The target is a bacterial protein containing a DUF3892 domain. The site is a patch of β-strands, flanked by a loop that carries a tryptophan and by the end of a helix. The binder is a helical miniprotein of 92 residues.

Target sequence: MSNVPDVQITCITLGTAGSGHESITHVGGASWKWPVGDVINAINANTKTFYTLVRGNRADVLVAEGATRPYLRTFADGKWNDNLLALGQCP

Starting binder: SDERRIEKIVEYFDKSLRKKGRKVDPRRAKRLMRRLVREGEFDVDFLRSVVIVTARVAEPRAIREFMKLLETGDKKAMLEFYRRVQRIAAAQ

A model of the two together, with the target as the first chain:
Amino acid sequence: MSNVPDVQITCITLGTAGSGHESITHVGGASWKWPVGDVINAINANTKTFYTLVRGNRADVLVAEGATRPYLRTFADGKWNDNLLALGQCP
Amino acid sequence: SDERRIEKIVEYFDKSLRKKGRKVDPRRAKRLMRRLVREGEFDVDFLRSVVIVTARVAEPRAIREFMKLLETGDKKAMLEFYRRVQRIAAAQ
């Protein structure tokens, strides 16, 4: 059970390198936008948790272990899913 | 295929742990992962992620806990385990 802030991500920014989840460079909300690396650090340091809400479905934002570097993906009910990619672009 | 991917994941797990002086029963791990994926409890990509971090940490208690979680298929406990081992790995 976590006592840290649980922050909703409502938008993403895609870069030109990689594809899918690995191409996400930033995530954010109405008044904030962070590089993915900062979000990864916060998750790993247990200073914040993050989630998405897509069509009423909550999914937790986790650090996924890639072949070369970690990246963000959403997880619910034992499975990775694509909720981050369903979000619109950050301003 | 999922079957081929599970075979590769377990081979990686076994080899990585052996390099660090640890042991796992690869036939049992493979059997348990096959069942969990077949029954729709976890996807292969998530199990791969847990294996990678568990092997990186390579603590005997974490390995035993992971094997118990494969046996039970407890989704909430597996998620909590994944977060915990990632924090341990990041602190190393």

None of these binders has been made or assayed, so both the structures and the effects on binding are predictions.

In the starting model, the binder loop holding Phe42 and Asp43 runs along the target loop from Gly78 to Trp80. Binder helix 3 sets Phe46 against target Phe75 and Trp80, and brings Ile52, Val53 and Arg56 up to target Glu65. Binder helix 5 covers target Leu62 and Val63 and reaches Asn44 and Asn46. Each round modifies the current lead, meaning the best design so far, and is judged against it.

## Round 1: Asp43→His and Tyr82→His

Binder Asp43 makes a backbone-to-backbone hydrogen bond with target Gly78, rests against Lys79 and hydrogen-bonds to the Trp80 backbone. Binder Tyr82 touches target Leu62 and Trp80 and hydrogen-bonds to the Val63 backbone.

Replacing both with histidine is predicted to impair binding. His43 only grazes target Arg73, and His82 keeps just the Trp80 contact. Losing the bonds to the target backbone probably matters, though the two swaps cannot be separated here.

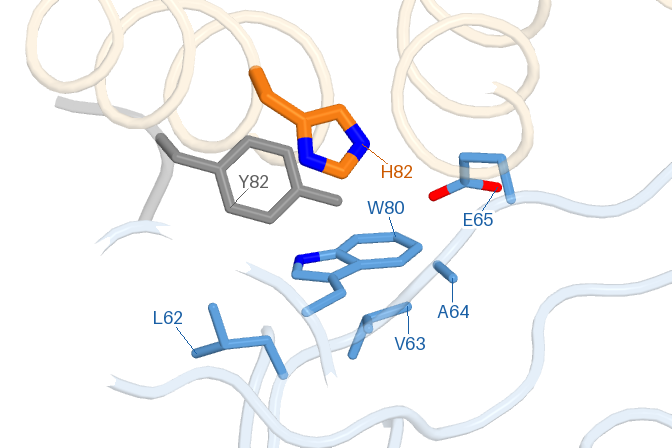
Tyr82→His, with the old side chain in gray, the new one in orange, and target Leu62, Val63, Ala64, Glu65 and Trp80 in blue. Here and below, any dashes link polar atoms that lie close in one sampled model; a bond that most other predictions lack is treated as absent in the text.

## Round 2: Arg56→Ala and Gln86→Met

Both binder residues engage target Glu65, Arg56 through a salt bridge and Gln86 through a hydrogen bond. Gln86, on helix 5, also touches target Val63 and bonds to its backbone.

The pair is predicted to destabilize the complex severely. No reliable binding arrangement emerges, so there are no new contacts to read. A plausible cause is that neither replacement offers the Glu65 carboxylate a polar partner.

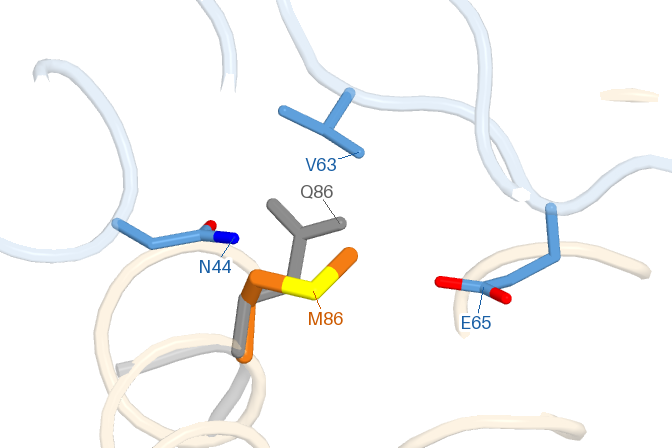
Gln86→Met near target Asn44, Val63 and Glu65.

## Round 3: Asp45→Val and Arg56→Asn

On binder helix 3, Asp45 forms a salt bridge with target Arg73 and uses its backbone to hydrogen-bond with Trp80. Binder Arg56 pairs with target Glu65.

Binding is predicted to be badly impaired, and the binder cannot be placed with confidence. Both swaps remove a charge used in a salt bridge, which may explain the loss without showing which matters more.

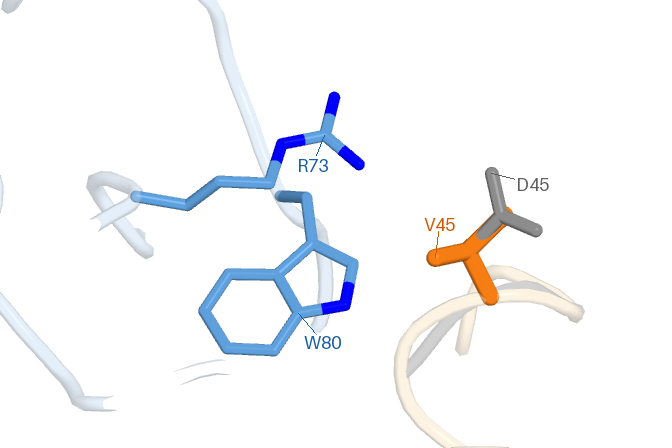
Asp45→Val, overlaid on the earlier design's pose, with target Arg73 and Trp80.

## Round 4: Arg48→Trp

Arg48, also on binder helix 3, only brushes target Glu65.

Tryptophan here is predicted to impair binding. The ring finds no lasting partner. Elsewhere, binder Tyr82 gains contact with target Glu65, while binder Lys75 stops nestling against target Asp77. A positive charge near Glu65 may help even at a distance, but the contacts give no clear explanation.

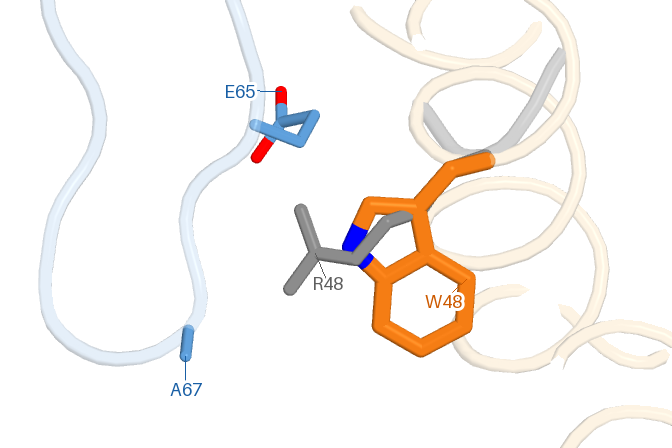
Arg48→Trp with target Glu65 and Ala67.

## Round 5: Leu79→Val

Leu79, on binder helix 5, sits against a hydrophobic patch formed by target Leu62 and Phe75.

Predicted binding is essentially unchanged, so the starting design remains the current lead. Valine reaches the same partners, although binder Ile52 loses touch with target Glu65. The patch seems content with either aliphatic side chain.

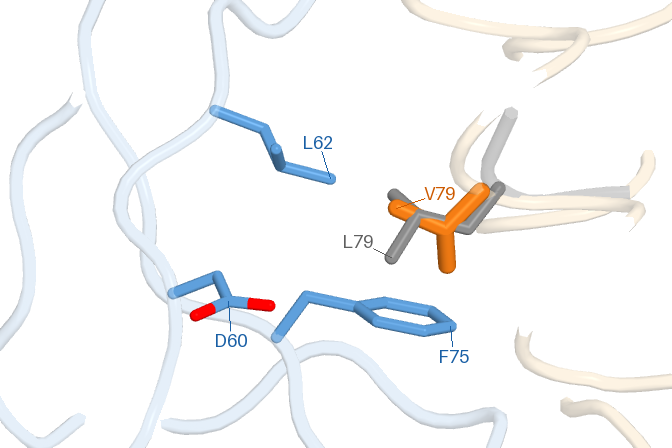
Leu79→Val beside target Asp60, Leu62 and Phe75.

## Round 6: Glu41→Arg and Gln86→Arg

Glu41, in the binder loop, lies at the fringe of target Asp77 and Gly78. Binder Gln86 touches target Val63 and hydrogen-bonds to its backbone and to Glu65.

Together these swaps are predicted to improve binding greatly, and both are carried forward. Arg86 gives up the backbone bond but stays against Val63, forms a salt bridge with Glu65 and hydrogen-bonds to target Asn44. Binder Ser49 now meets Glu65 and bonds to its backbone, while binder Asp45 loses its bond to target Trp80. Arg41 stays peripheral. Arg86 has the more visible role, but reversing a negative charge near Asp77 could also contribute.

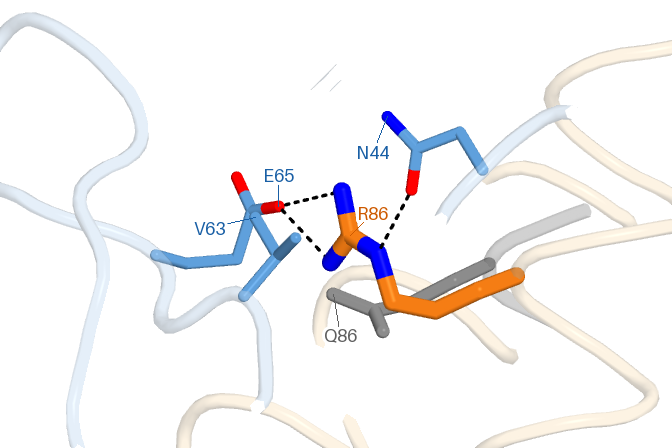
Gln86→Arg among target Asn44, Val63 and Glu65.

## Round 7: Tyr82→Phe

In the current lead, binder Tyr82 leans on target Leu62 and hydrogen-bonds to the Val63 backbone. This swap removes only its hydroxyl.

It is predicted to destabilize the complex sharply. Phe82 touches target Leu62 and Trp80 but cannot make the Val63 bond. Binder Arg48 and Ser49 also lose their bonds to the target Glu65 backbone, with Ser49 turning to Trp80. The hydroxyl probably anchors helix 5 to the strand in a way that ring contact cannot.

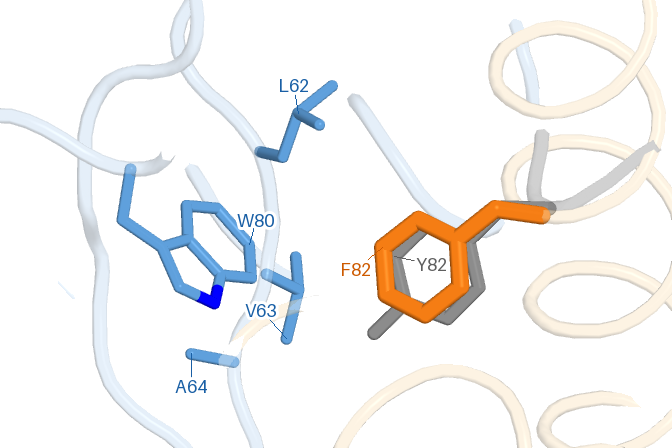
Tyr82→Phe with target Leu62, Val63, Ala64 and Trp80.

## Round 8: Asp43→Phe

Binder Asp43 still holds the target loop at Gly78, Lys79 and Trp80.

Phenylalanine is predicted to impair binding severely, leaving no dependable model of the complex. A bulky, nonpolar ring is presumably a poor substitute for a small carboxylate beside a lysine and exposed backbone.

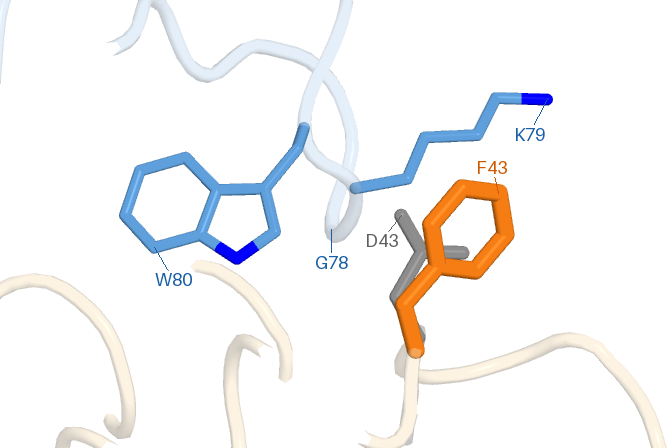
Asp43→Phe at target Gly78, Lys79 and Trp80.

## Round 9: Asp45→Leu

In this lead, binder Asp45 makes only glancing contact with target Arg73 and Trp80.

The prediction is a less stable complex. Leu45 merely skims Trp80 and no longer reaches Arg73. The swap likely gives up a loose electrostatic attraction without burying enough hydrophobic surface to compensate.

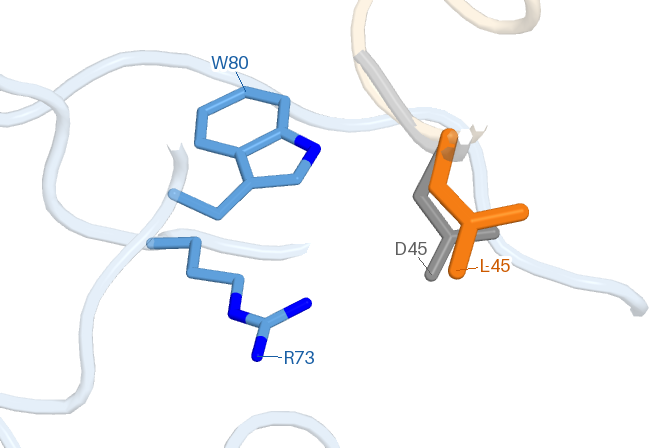
Asp45→Leu near target Arg73 and Trp80.

## Round 10: Tyr82→Phe and Arg83→Met

Binder Tyr82 contacts target Leu62 and the Val63 backbone, and its neighbor Arg83 forms a salt bridge with target Asp60.

This combination is predicted to impair binding heavily. Both new side chains lie against Leu62, and Phe82 also meets target Trp80, but the Val63 bond and Asp60 bridge are gone. Binder Ser49 again moves from target Glu65 to Trp80. Tyr82→Phe alone already carries a large predicted cost, so the round shows only that Met83 does not rescue it.

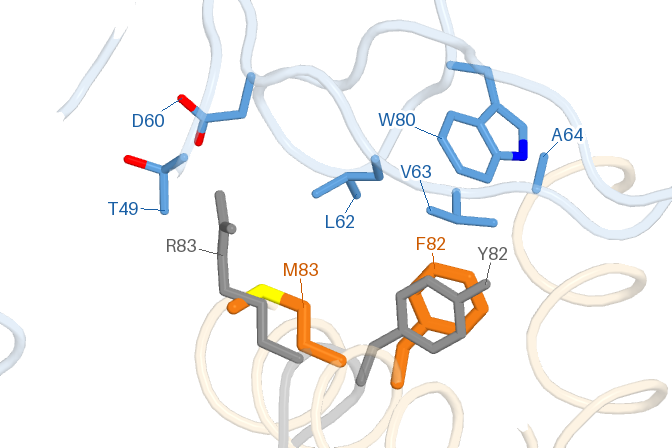
Tyr82→Phe and Arg83→Met with target Thr49, Asp60, Leu62, Val63, Ala64 and Trp80.

## Round 11: Asp43→Glu and Arg86→Ile

Binder Asp43 grips the target loop from Gly78 to Trp80, while binder Arg86 spans target Asn44, Val63 and Glu65.

The complex is predicted to be about as stable as before, and neither swap is kept. Glu43 retains the Gly78 and Lys79 contacts but misses the Trp80 backbone. Ile86 lies against Val63 and Glu65 without arginine's polar bonds. Binder Ser49 and Tyr82 gain contact with Trp80 as binder Arg48 and Ser49 release the Glu65 backbone. New packing may offset the lost bonds, and Arg86 is evidently replaceable in this combination.

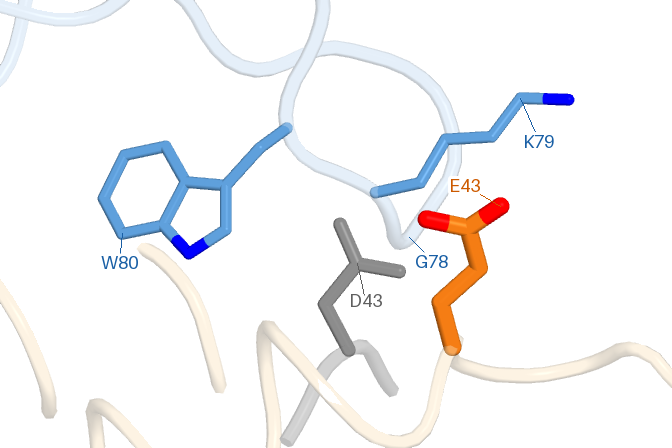
Asp43→Glu alongside target Gly78, Lys79 and Trp80.

## Round 12: Asp43→Ser

This swap shortens and neutralizes the binder side chain that touches target Lys79 and bonds to the Trp80 backbone.

Serine is predicted to impair binding. Like Glu43, it keeps the contacts with target Gly78 and Lys79 and loses the Trp80 bond, with the same shifts elsewhere. Contacts at this position therefore do not distinguish the two. Negative charge near Lys79 may be the difference, although Ile86 in the glutamate variant clouds the comparison.

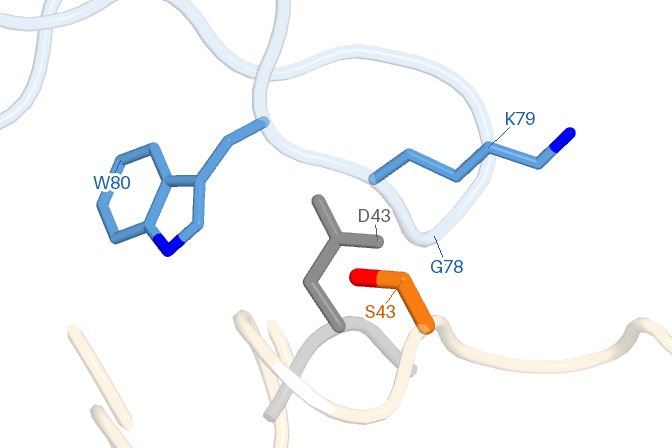
Asp43→Ser next to target Gly78, Lys79 and Trp80.

## Round 13: Ser49→Asn

Ser49, on binder helix 3, touches target Glu65 and hydrogen-bonds to its backbone.

Asparagine is predicted to stabilize the complex, and this variant becomes the current lead. Asn49 keeps the Glu65 interactions while also reaching target Ala64 and Trp80. Binder Asp45 now touches and hydrogen-bonds to Trp80, though binder Lys75 leaves target Gly78. The longer side chain appears to span strand and loop, whereas serine tends to engage one or the other.

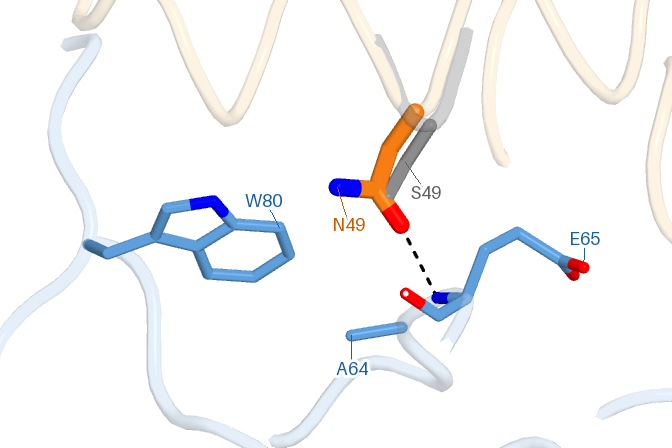
Ser49→Asn with target Ala64, Glu65 and Trp80.

## Round 14: Asp45→Glu

In the new lead, binder Asp45 has a salt bridge to target Arg73 as well as its contact and hydrogen bond with Trp80.

Lengthening the side chain makes little difference to predicted binding, so aspartate stays. Glu45 rests on Trp80 but lacks the polar bonds. Keeping a negative charge near Arg73 may matter more than exact geometry, which would also fit the leucine result.

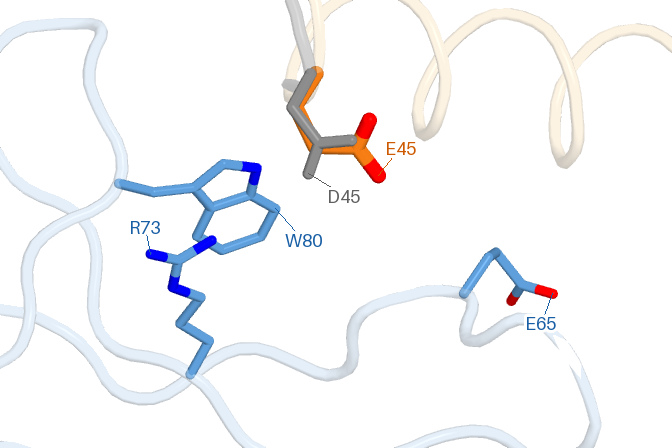
Asp45→Glu near target Glu65, Arg73 and Trp80.

## Round 15: Asp43→Lys

Here the charge is reversed where the binder loop meets target Gly78, Lys79 and Trp80.

A large destabilization is predicted, and the binder's position becomes uncertain. Repulsion from Lys79 is a reasonable guess, and a lysine side chain also cannot accept a hydrogen bond from the Trp80 backbone.

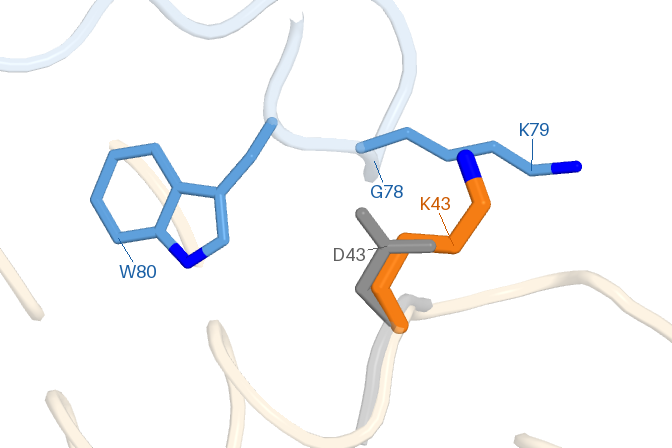
Asp43→Lys, overlaid on the earlier design's pose, with target Gly78, Lys79 and Trp80.

## Round 16: Asp43→Ser and Asn49→Asp

Binder Asp43 holds target Gly78, Lys79 and Trp80, and binder Asn49 fits among target Ala64, Glu65 and Trp80.

The two swaps are predicted to impair binding greatly. Ser43 again loses the Trp80 backbone bond. Asp49 keeps the Glu65 backbone bond and adds a bond to Trp80, but leaves Ala64, and binder Asp45 lets go of Trp80. Placing a carboxylate against Glu65 may compound the cost of serine, though Asp49 is not examined alone.

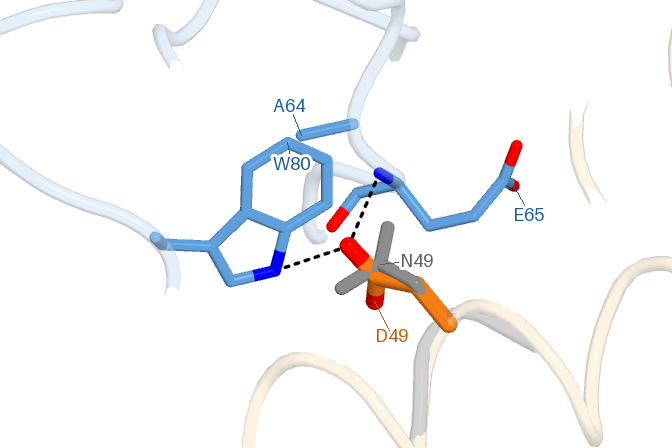
Asn49→Asp among target Ala64, Glu65 and Trp80.

## Round 17: Arg41→Ile

Binder Arg41 makes only faint contact with target Asp77 and Gly78.

Isoleucine is predicted to leave binding about the same and is not adopted. It is just as peripheral, and binder Lys75 regains contact with Gly78. A positive charge at position 41 thus seems unnecessary, though removing the original glutamate may still have helped in round 6.

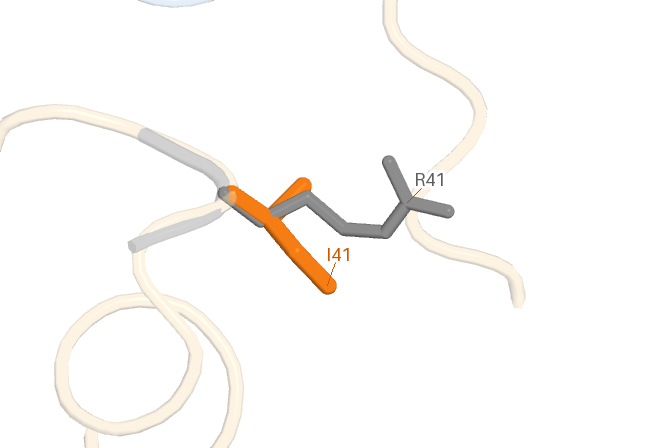
Arg41→Ile, with no target residue close enough to be drawn.

## The resulting design and its lessons

The best design is the lead from round 13, carrying Glu41→Arg, Ser49→Asn and Gln86→Arg. It is predicted to bind far better than the starting design, and its interface is modelled with confidence.

Final binder: SDERRIEKIVEYFDKSLRKKGRKVDPRRAKRLMRRLVREGRFDVDFLRNVVIVTARVAEPRAIREFMKLLETGDKKAMLEFYRRVRRIAAAQ

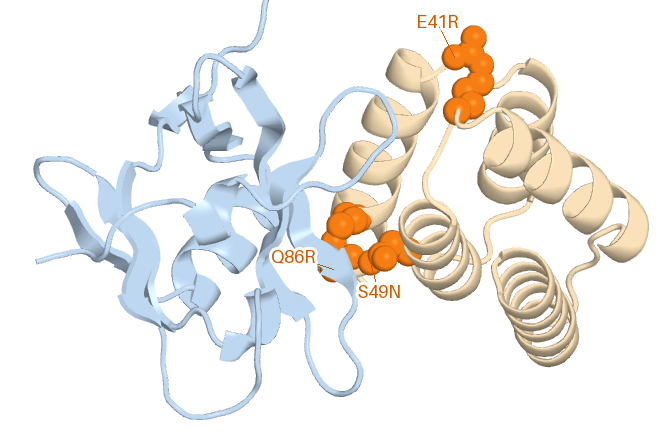
The whole final complex, with the target in pale blue, the binder in pale orange and the side chains that differ from the start as orange spheres.

The predictions favor a binder that hydrogen-bonds to this target's exposed backbone. That means tyrosine at binder position 82 for target Val63, asparagine at 49 for Glu65, and aspartate at 43 for the Gly78 to Trp80 loop. Glutamate at 43 is tolerated, at least alongside Ile86.

They also favor complementary charges, with an acidic residue at binder position 45 near target Arg73, and arginines at 48, 56 and 86 around target Glu65. The evidence for 56 and 86 comes only from paired swaps. In the final model, binder Lys75 and Arg83 also pair with target Asp77 and Asp60, while binder Phe46 and Leu79 cover the hydrophobic patch of target Leu62, Phe75 and Trp80. Valine serves about as well at 79, and position 41 accepts arginine or isoleucine.

The changes to avoid, on these predictions, are removing the Tyr82 hydroxyl, putting a neutral or positive residue at 43, and trading the charges at 45 or 48 for hydrophobic bulk. An acid at 49, directly against target Glu65, is probably unwelcome too.